The target is a putative bacterial pterin-4-alpha-carbinolamine dehydratase. Its binding site combines the edge of a β-sheet with neighbouring helices and loops.

Target sequence: MRLADQPLSTHSRQLLTRTEIDPLLADLPAWQLVEIDDVPRLTKSYAFSNFAEALAFTTQVGQLAEAENHHPALLTEWGKVTVSWWTHSLGGVQRNDLIMASRTDRLLETAGH

Starting design, a 63-residue minibinder: MELLKVEKKGGQVLITFKKDGKEQALLISSDDKRVRLPGDPDIVVDVSPDNKSATFSLSPKNN

This is the structural model for those sequences.
Amino acid sequence: MRLADQPLSTHSRQLLTRTEIDPLLADLPAWQLVEIDDVPRLTKSYAFSNFAEALAFTTQVGQLAEAENHHPALLTEWGKVTVSWWTHSLGGVQRNDLIMASRTDRLLETAGH
Amino acid sequence: MELLKVEKKGGQVLITFKKDGKEQALLISSDDKRVRLPGDPDIVVDVSPDNKSATFSLSPKNN
């Protein structure tokens, strides 16, 4: 079962270690664990043709985040969106962040006809 | 950098701005009032408590 297909957990609040995250990154192509201000987060950049397409993707991720009440940080530039997932209340990455990263990747697959 | 707009969208805030004459956007949780954008130097974005404005500052990286 792909990470994107798994349900989010409301009862688990455990931060994952790098040892636990690294095997799961095999299913999250180009996602990296990046630390900013001592807070680790899952980060990936997506390429687009222009700002309008980058902003449209940003909006789709925002709608996904609102639906699950779990919110990323997105920086949108001309032709590029950088997405970061982490759980602010825990100060790091939990399994739900990996699931949301996989669901973020899935948004672009339905446009691939 | 020039602030263009700050919009609250449910539990999120969309910040539209210009950097070097190019439009950019930042979408964050409305609970995240301060965000660091990695760069050279890093850029710190502070969102006002009422979600109607934001300010930008430069933060040099530690050597």
């Amino acid at each position: 079962m792909r990470l994107a297909d798994q349900p989010l957990s409301t009862h688990s609040r455990q931060l994952l270690t790098r040892t636990e995250i690294d095997p799961l990154l095999a299913d999250l192509p180009a996602w990296q664990l990046v630390e900013i201000d001592d807070v680790p987060r899952l980060t990936k950049s997506y390429a687009f043709s222009n700002f309008a397409e980058a902003l449209a993707f940003t909006t789709q991720v925002g709608q996904l985040a609102e639906a699950e009440n779990h919110h990323p940080a997105l920086l949108t530039e001309w032709g590029k969106v950088t997405v970061s997932w982490w759980t602010h209340s825990l100060g790091g990455v939990q399994r739900n962040d990996l699931i949301m990263a996989s669901r973020t990747d899935r948004l672009l697959e339905t446009a691939g006809h | 950098m020039e602030l263009l707009k700050v919009e609250k969208k449910g539990g999120q805030v969309l910040i539209t701005f210009k950097k070097d004459g190019k439009e950019q956007a930042l979408l964050i949780s409305s609970d995240d009032k301060r965000v660091r954008l990695p760069g050279d130097p890093d850029i710190v974005v502070d969102v006002s408590p009422d979600n109607k404005s934001a300010t930008f500052s430069l933060s040099p990286k530690n050597n």

The binder's third strand pairs with the target's sheet through backbone hydrogen bonds, from binder Ala25 to target Thr76 and from binder Leu27 to target Leu74. All structures and binding changes described here are computational predictions, not experimental observations. Every swap is made in the binder, and each mutant is built on and compared with the best design so far.

## Mutant 1: Ala25→Ser and Pro38→Asp

Two nonpolar residues become polar: Ala25, which pairs with target Thr76, and the loop residue Pro38, which rests against target Ile36. The combination is predicted to be very damaging. No reliable bound arrangement emerges. Serine may suit the paired strand poorly, or the loop may need proline's rigidity, but the two effects cannot be separated.

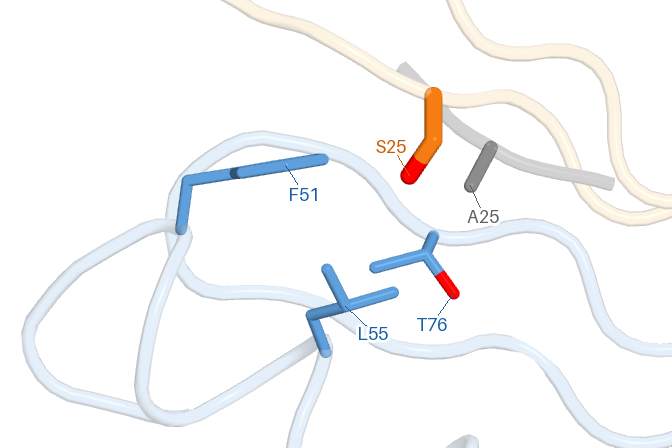
Ala25→Ser overlaid on the earlier pose, with the old side chain gray, the new one orange, and target Phe51, Leu55 and Thr76 blue. Each close-up shows one of several predicted models, with close polar atoms joined by dashes; the text follows the consensus of the predictions, so the two can differ.

## Mutant 2: Glu23→Tyr

Glu23, on the third strand, lies against target Phe51 and is replaced by tyrosine. The swap is predicted to be harmless but brings no gain, so it is not kept. Tyrosine also touches target Phe51, while binder Pro38 shifts from target Ile36 to Leu75. An aromatic partner apparently offers that phenylalanine little more than glutamate does.

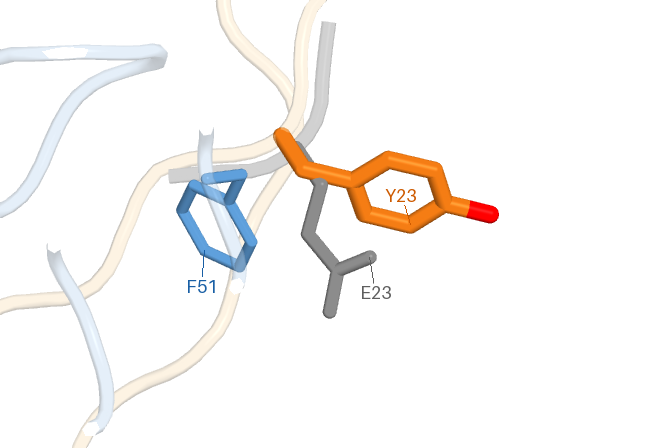
Glu23→Tyr beside target Phe51.

## Mutant 3: Lys9→Thr

Threonine replaces Lys9, a first-strand residue that only grazes target Glu66. Predicted binding is essentially unchanged, and the starting design stays. Threonine is just as peripheral, which suggests that the lysine's charge contributes little.

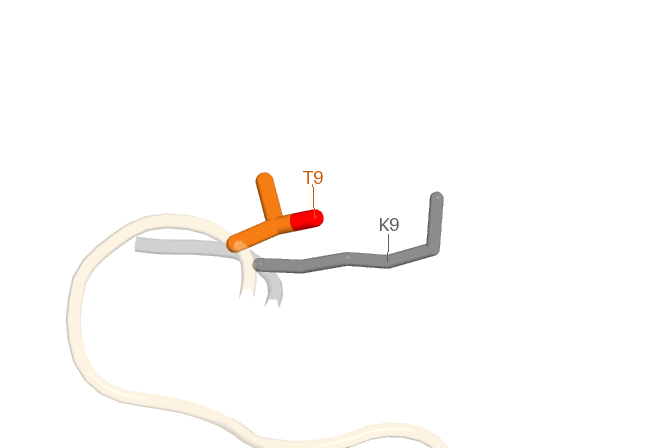
Lys9→Thr, with no target residue near enough to draw.

## Mutant 4: Lys9→Leu and Gln12→Met

Both positions become hydrophobic. Lys9 skirts target Glu66, whereas Gln12, on the second strand, hydrogen-bonds to target Glu66 and the Gly62 backbone, and touches both along with His71. The pair is predicted to be tolerated, without benefit, and is set aside. Leu9 remains marginal. Met12 loses the hydrogen bonds but lies against target Gly62, His71 and Pro72, so nonpolar contact may offset the loss.

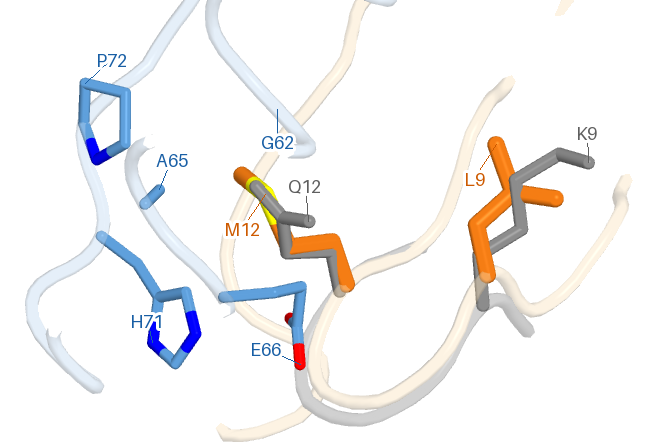
Gln12→Met and Lys9→Leu with target Gly62, Glu66, His71 and Pro72.

## Mutant 5: Glu23→Phe and Leu27→Ile

Phenylalanine replaces Glu23 next to target Phe51, and isoleucine replaces Leu27, whose side chain meets target Thr58 and Leu74. This mutant is expected to be a much weaker binder, and it cannot be placed on the target with confidence. Since tyrosine is tolerated at position 23, suspicion falls on isoleucine, which branches closer to the backbone than leucine and may fit poorly. Neither swap is tested alone, however.

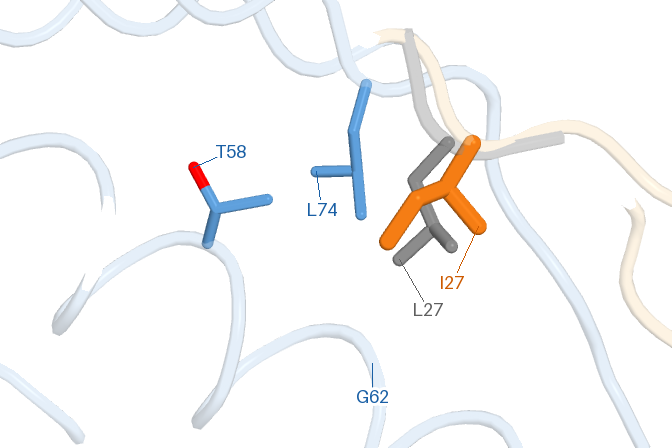
Leu27→Ile among target Thr58, Gly62 and Leu74.

## Mutant 6: Gln12→Tyr

An aromatic ring takes the place of the amide that hydrogen-bonds to target Gly62 and Glu66. The predicted effect is neutral, and glutamine stays. Tyr12 still touches target Gly62, Glu66 and His71 and keeps its backbone bond to Glu66, although binder Ile28 loses contact with target Ala73. The side-chain hydrogen bonds appear replaceable.

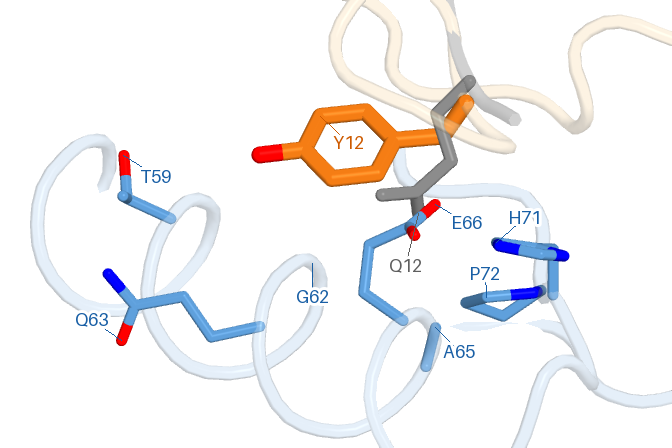
Gln12→Tyr with nearby target residues, including Gly62, Glu66 and His71.

## Mutant 7: Gln12→Leu

The same glutamine, bonded to target Gly62 and Glu66, now becomes leucine. The swap is predicted to leave binding about level and is not adopted. Leu12 sits against target Gly62, Glu66 and His71 without hydrogen bonds, and binder Arg36 loses its packing against target Asp37. Surface contact at position 12 seems to serve about as well as polar bonding.

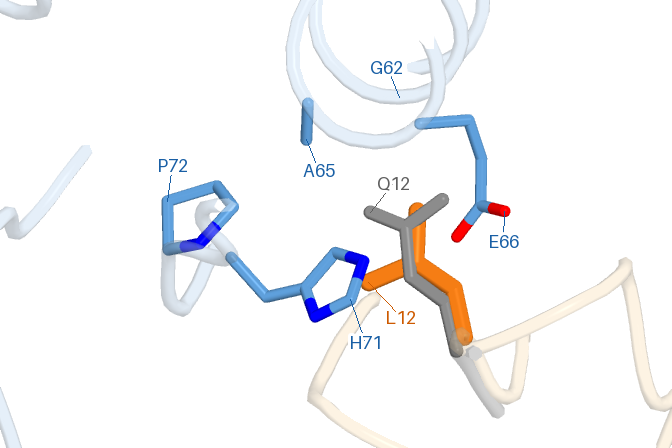
Gln12→Leu near target Gly62, Glu66 and His71.

## Mutant 8: Ser29→Asp

Ser29, on the third strand, touches target His71 and is exchanged for aspartate. This is predicted to improve binding, and the mutant becomes the best design so far. Asp29 keeps the contact and adds a hydrogen bond, a plausible source of the gain because a carboxylate is a good acceptor for histidine's ring NH.

Other contacts shift too. Binder Leu37 and Pro38 settle onto target Leu75, binder Arg36 and Pro38 leave target Ile36, and binder Gln12 no longer packs against target Gly62. The added hydrophobic contact on the sheet may also contribute.

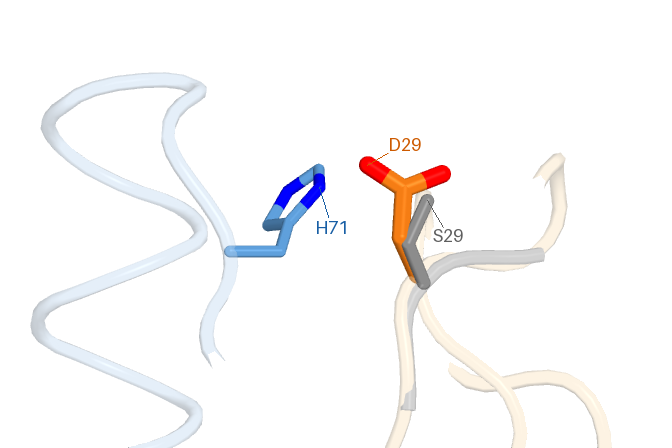
Ser29→Asp beside target His71.

## Mutant 9: Pro38→Leu

Pro38, which now nestles against target Ala73, Leu75 and Thr82, becomes leucine. The predicted effect is strongly negative, and no dependable complex is obtained. Hydrophobicity alone seems insufficient: proline's compact ring may fit this surface while also holding the binder's loop in shape.

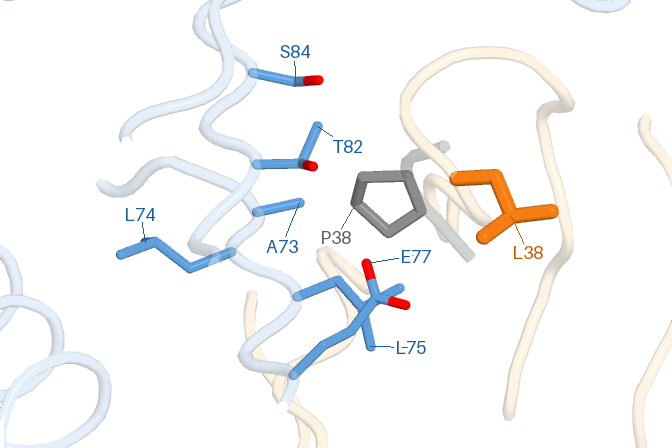
Pro38→Leu overlaid on the earlier pose, near target Ala73, Leu75 and Thr82.

## Mutant 10: Gln12→Met

With Asp29 in place, methionine replaces Gln12, which bonds to target Gly62 and Glu66 and touches His71. The swap is predicted to be harmless, but offers no advantage and is dropped. Met12 contacts target His71 and Pro72, and binder Arg36 regains target Ile36. Packing again appears to compensate for lost hydrogen bonds.

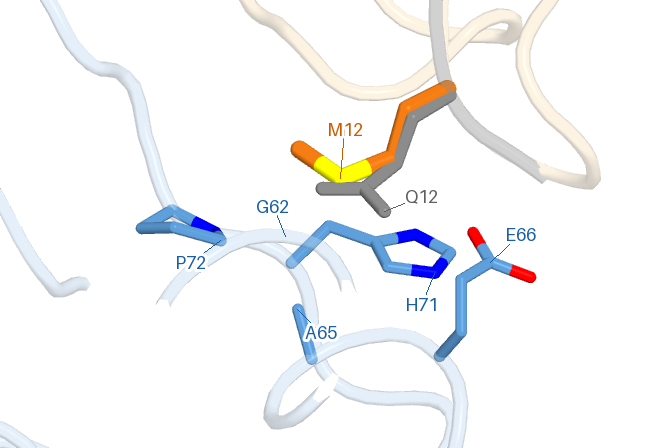
Gln12→Met with target Gly62, Glu66, His71 and Pro72.

## Mutant 11: Lys9→Arg and Ala25→His

Arginine replaces Lys9 at the fringe of target Glu66, and histidine replaces Ala25 opposite target Thr76. Together they are predicted to impair binding severely, leaving no trustworthy pose. Position 9 accepts other residues, so histidine is the likelier cause. Its ring may crowd the strand pairing, though polarity could also matter, given the earlier mutant containing Ser25.

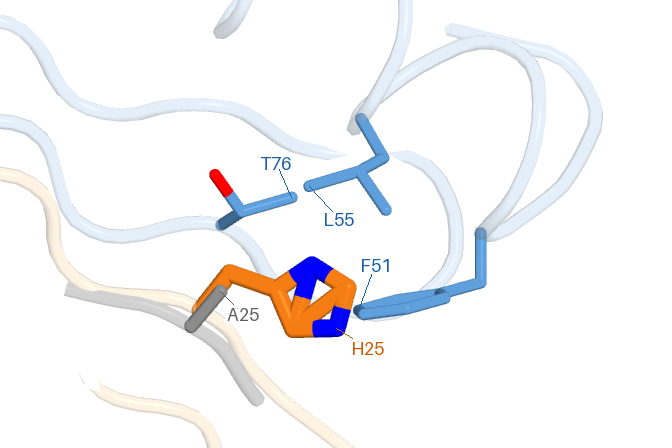
Ala25→His overlaid on the earlier pose, with target Phe51, Leu55 and Thr76.

## Mutant 12: Glu23→Arg and Leu26→Phe

One swap reverses the charge of Glu23 beside target Phe51, and the other enlarges Leu26, which only brushes target Leu74. A far weaker binder is expected. With no credible complex, contacts cannot explain the result. Either the positive charge or the added bulk could disturb the pairing strand.

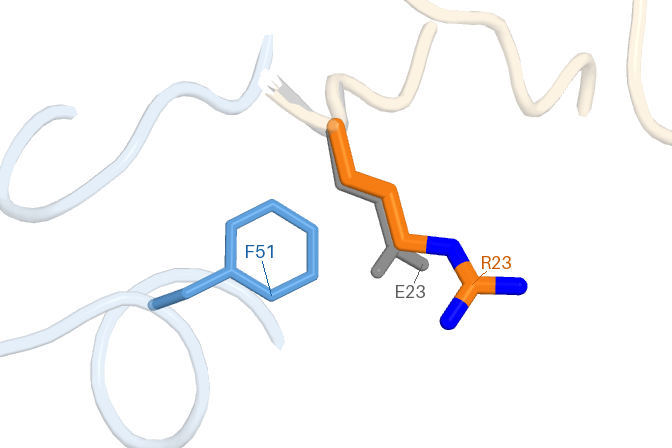
Glu23→Arg next to target Phe51.

## Mutant 13: Gln24→Ala and Pro49→Glu

Gln24, which rests on target Glu77, is shortened to alanine, and Pro49, a loop residue with no lasting target contact, becomes glutamate. The pair is predicted to be advantageous, and both swaps are carried forward.

Ala24 only skims target Phe51 and Thr76, and Glu49 finds no steady partner. Elsewhere, binder Lys19 forms a salt bridge with target Glu77, binder Pro38 reaches target Leu74, and the backbone of binder Asn62 hydrogen-bonds to target Asp37. Removing the glutamine may give the lysine access to its partner, but the gain cannot be assigned to either swap.

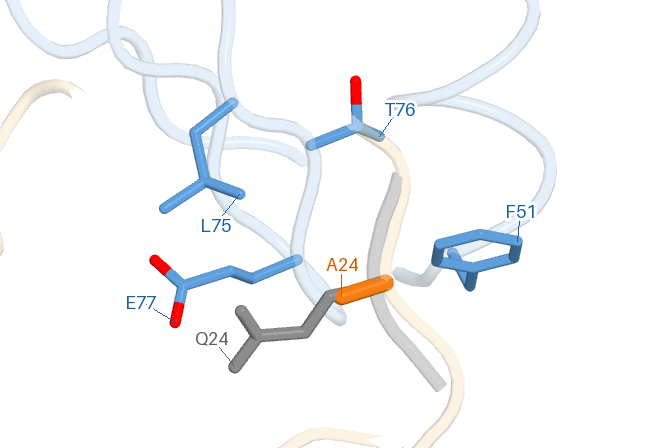
Gln24→Ala with target Phe51, Leu75, Thr76 and Glu77.

## Mutant 14: Gln12→Thr and Leu27→Val

Shorter, β-branched residues replace Gln12, which engages target Gly62, Glu66 and His71, and Leu27, which touches target Thr58 and pairs with Leu74. The combination is predicted to be very harmful.

Thr12 retains only target His71. Val27 pairs with and touches target Leu74 but no longer reaches Thr58. Binder Pro38 loses target Leu74 and binder Asn62 loses target Asp37, while binder Arg36 gains target Ile36. As with isoleucine, β-branching at position 27 may be at fault, although threonine could share the blame.

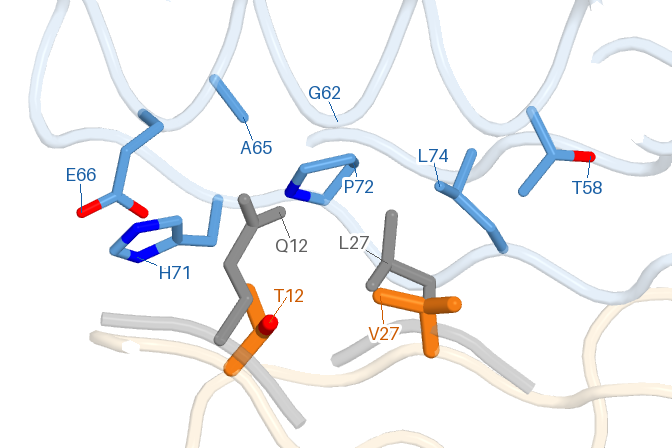
Leu27→Val and Gln12→Thr with target Thr58, Gly62, Glu66, His71 and Leu74.

## Mutant 15: Asp29→Tyr

Tyrosine replaces the aspartate that touches and hydrogen-bonds to target His71. This single swap is predicted to impair binding greatly, and the binder's placement becomes uncertain. Because serine and aspartate both fit here, the ring is probably too large, besides lacking the carboxylate.

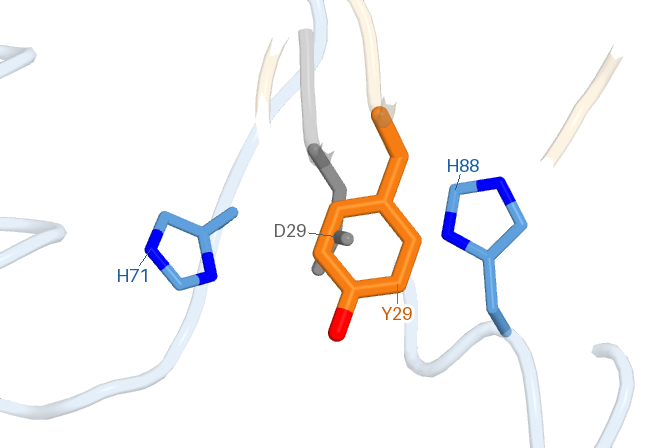
Asp29→Tyr near target His71 and His88.

## Mutant 16: Lys9→Leu

Lys9, still in only glancing contact with target Glu66, becomes leucine on its own. The swap is predicted to be tolerated, with no real change, and lysine is retained. Leucine makes similarly faint contact, consistent with a position outside the main interface.

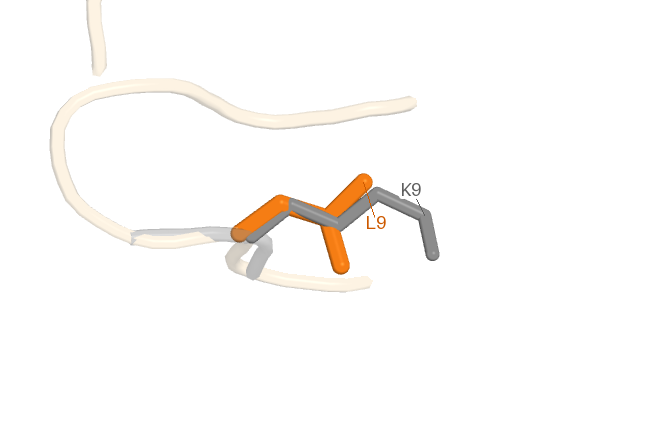
Lys9→Leu, with no target residue close enough to show.

## Mutant 17: Lys61→Ala

Lys61, in the C-terminal loop, lightly brushes target Ile36 and Asp37 and is trimmed to alanine. The swap is predicted to be helpful and is kept. Ala61 has the same faint contacts, so they do not explain the gain. One possibility is that a smaller side chain lets the tail settle more easily against the target.

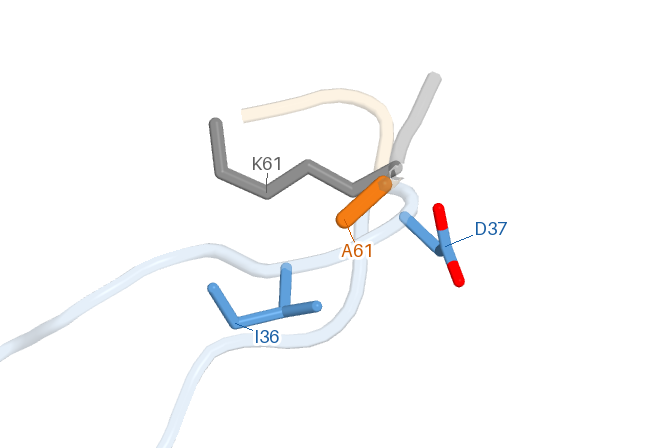
Lys61→Ala beside target Ile36 and Asp37.

## Mutant 18: Pro38→Val

Valine replaces Pro38, which covers target Ala73, Leu74, Leu75 and Thr82. The predicted effect is sharply negative, with no convincing bound structure, and proline stays. Valine is close to proline in size, so this result and the leucine mutant together point to the ring's shape or backbone constraint as the important feature.

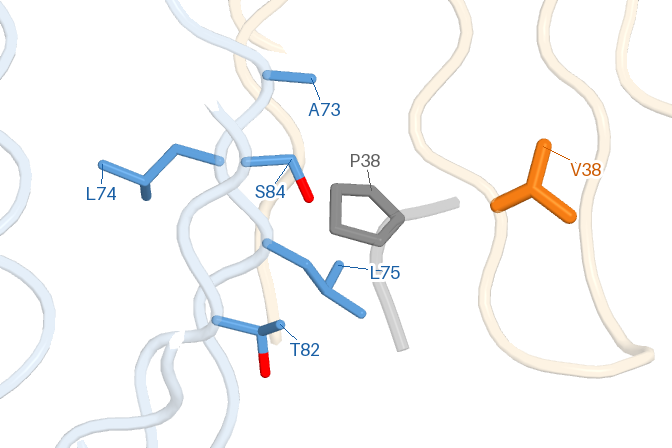
Pro38→Val overlaid on the earlier pose, with target Ala73, Leu74, Leu75, Thr82 and Ser84.

## The final design and what the target favors

The best design overall carries Gln24→Ala, Ser29→Asp, Pro49→Glu and Lys61→Ala. It is expected to be a much stronger binder than the starting design, and its interface is modelled with confidence.

Final sequence: MELLKVEKKGGQVLITFKKDGKEAALLIDSDDKRVRLPGDPDIVVDVSEDNKSATFSLSPANN

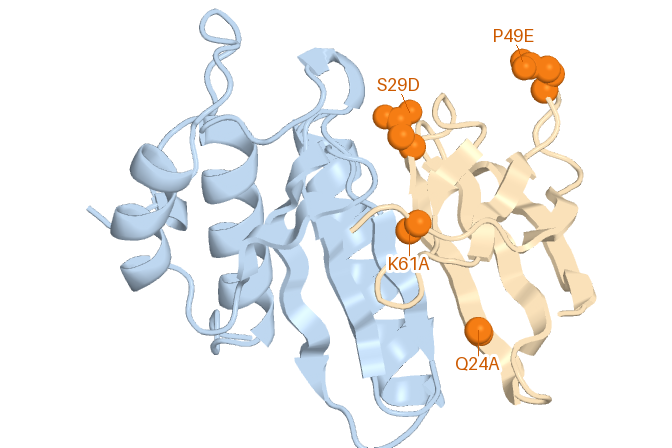
The final complex, with the target pale blue, the binder pale orange, and side chains that differ from the start as orange spheres.

The predictions favor a binder that extends the target's sheet, with a small Ala25 paired to target Thr76 and with Leu27 paired to target Leu74 while reaching Thr58. Further along, they favor a short hydrogen-bond acceptor, Asp29, facing target His71. Binder Phe17, Ile28, Leu37 and Pro38 cover the nonpolar patch around target Ala73 and Leu75, and proline is preferred to every replacement tried at position 38.

Around this core, modelled salt bridges join binder Lys19 to target Glu77 and binder Arg36 to target Asp37. Alanine is favored at binder position 61, as is alanine at 24 in combination with glutamate at 49. Binder position 9 is permissive, position 23 accepts glutamate or tyrosine, and position 12 accepts glutamine, methionine, leucine or tyrosine.

The predictions argue most directly against replacing binder Pro38 or placing a bulky ring at position 29. On the less certain evidence of paired swaps, they also disfavor larger or polar residues at binder position 25, β-branched residues at 27, and arginine at 23 together with phenylalanine at 26.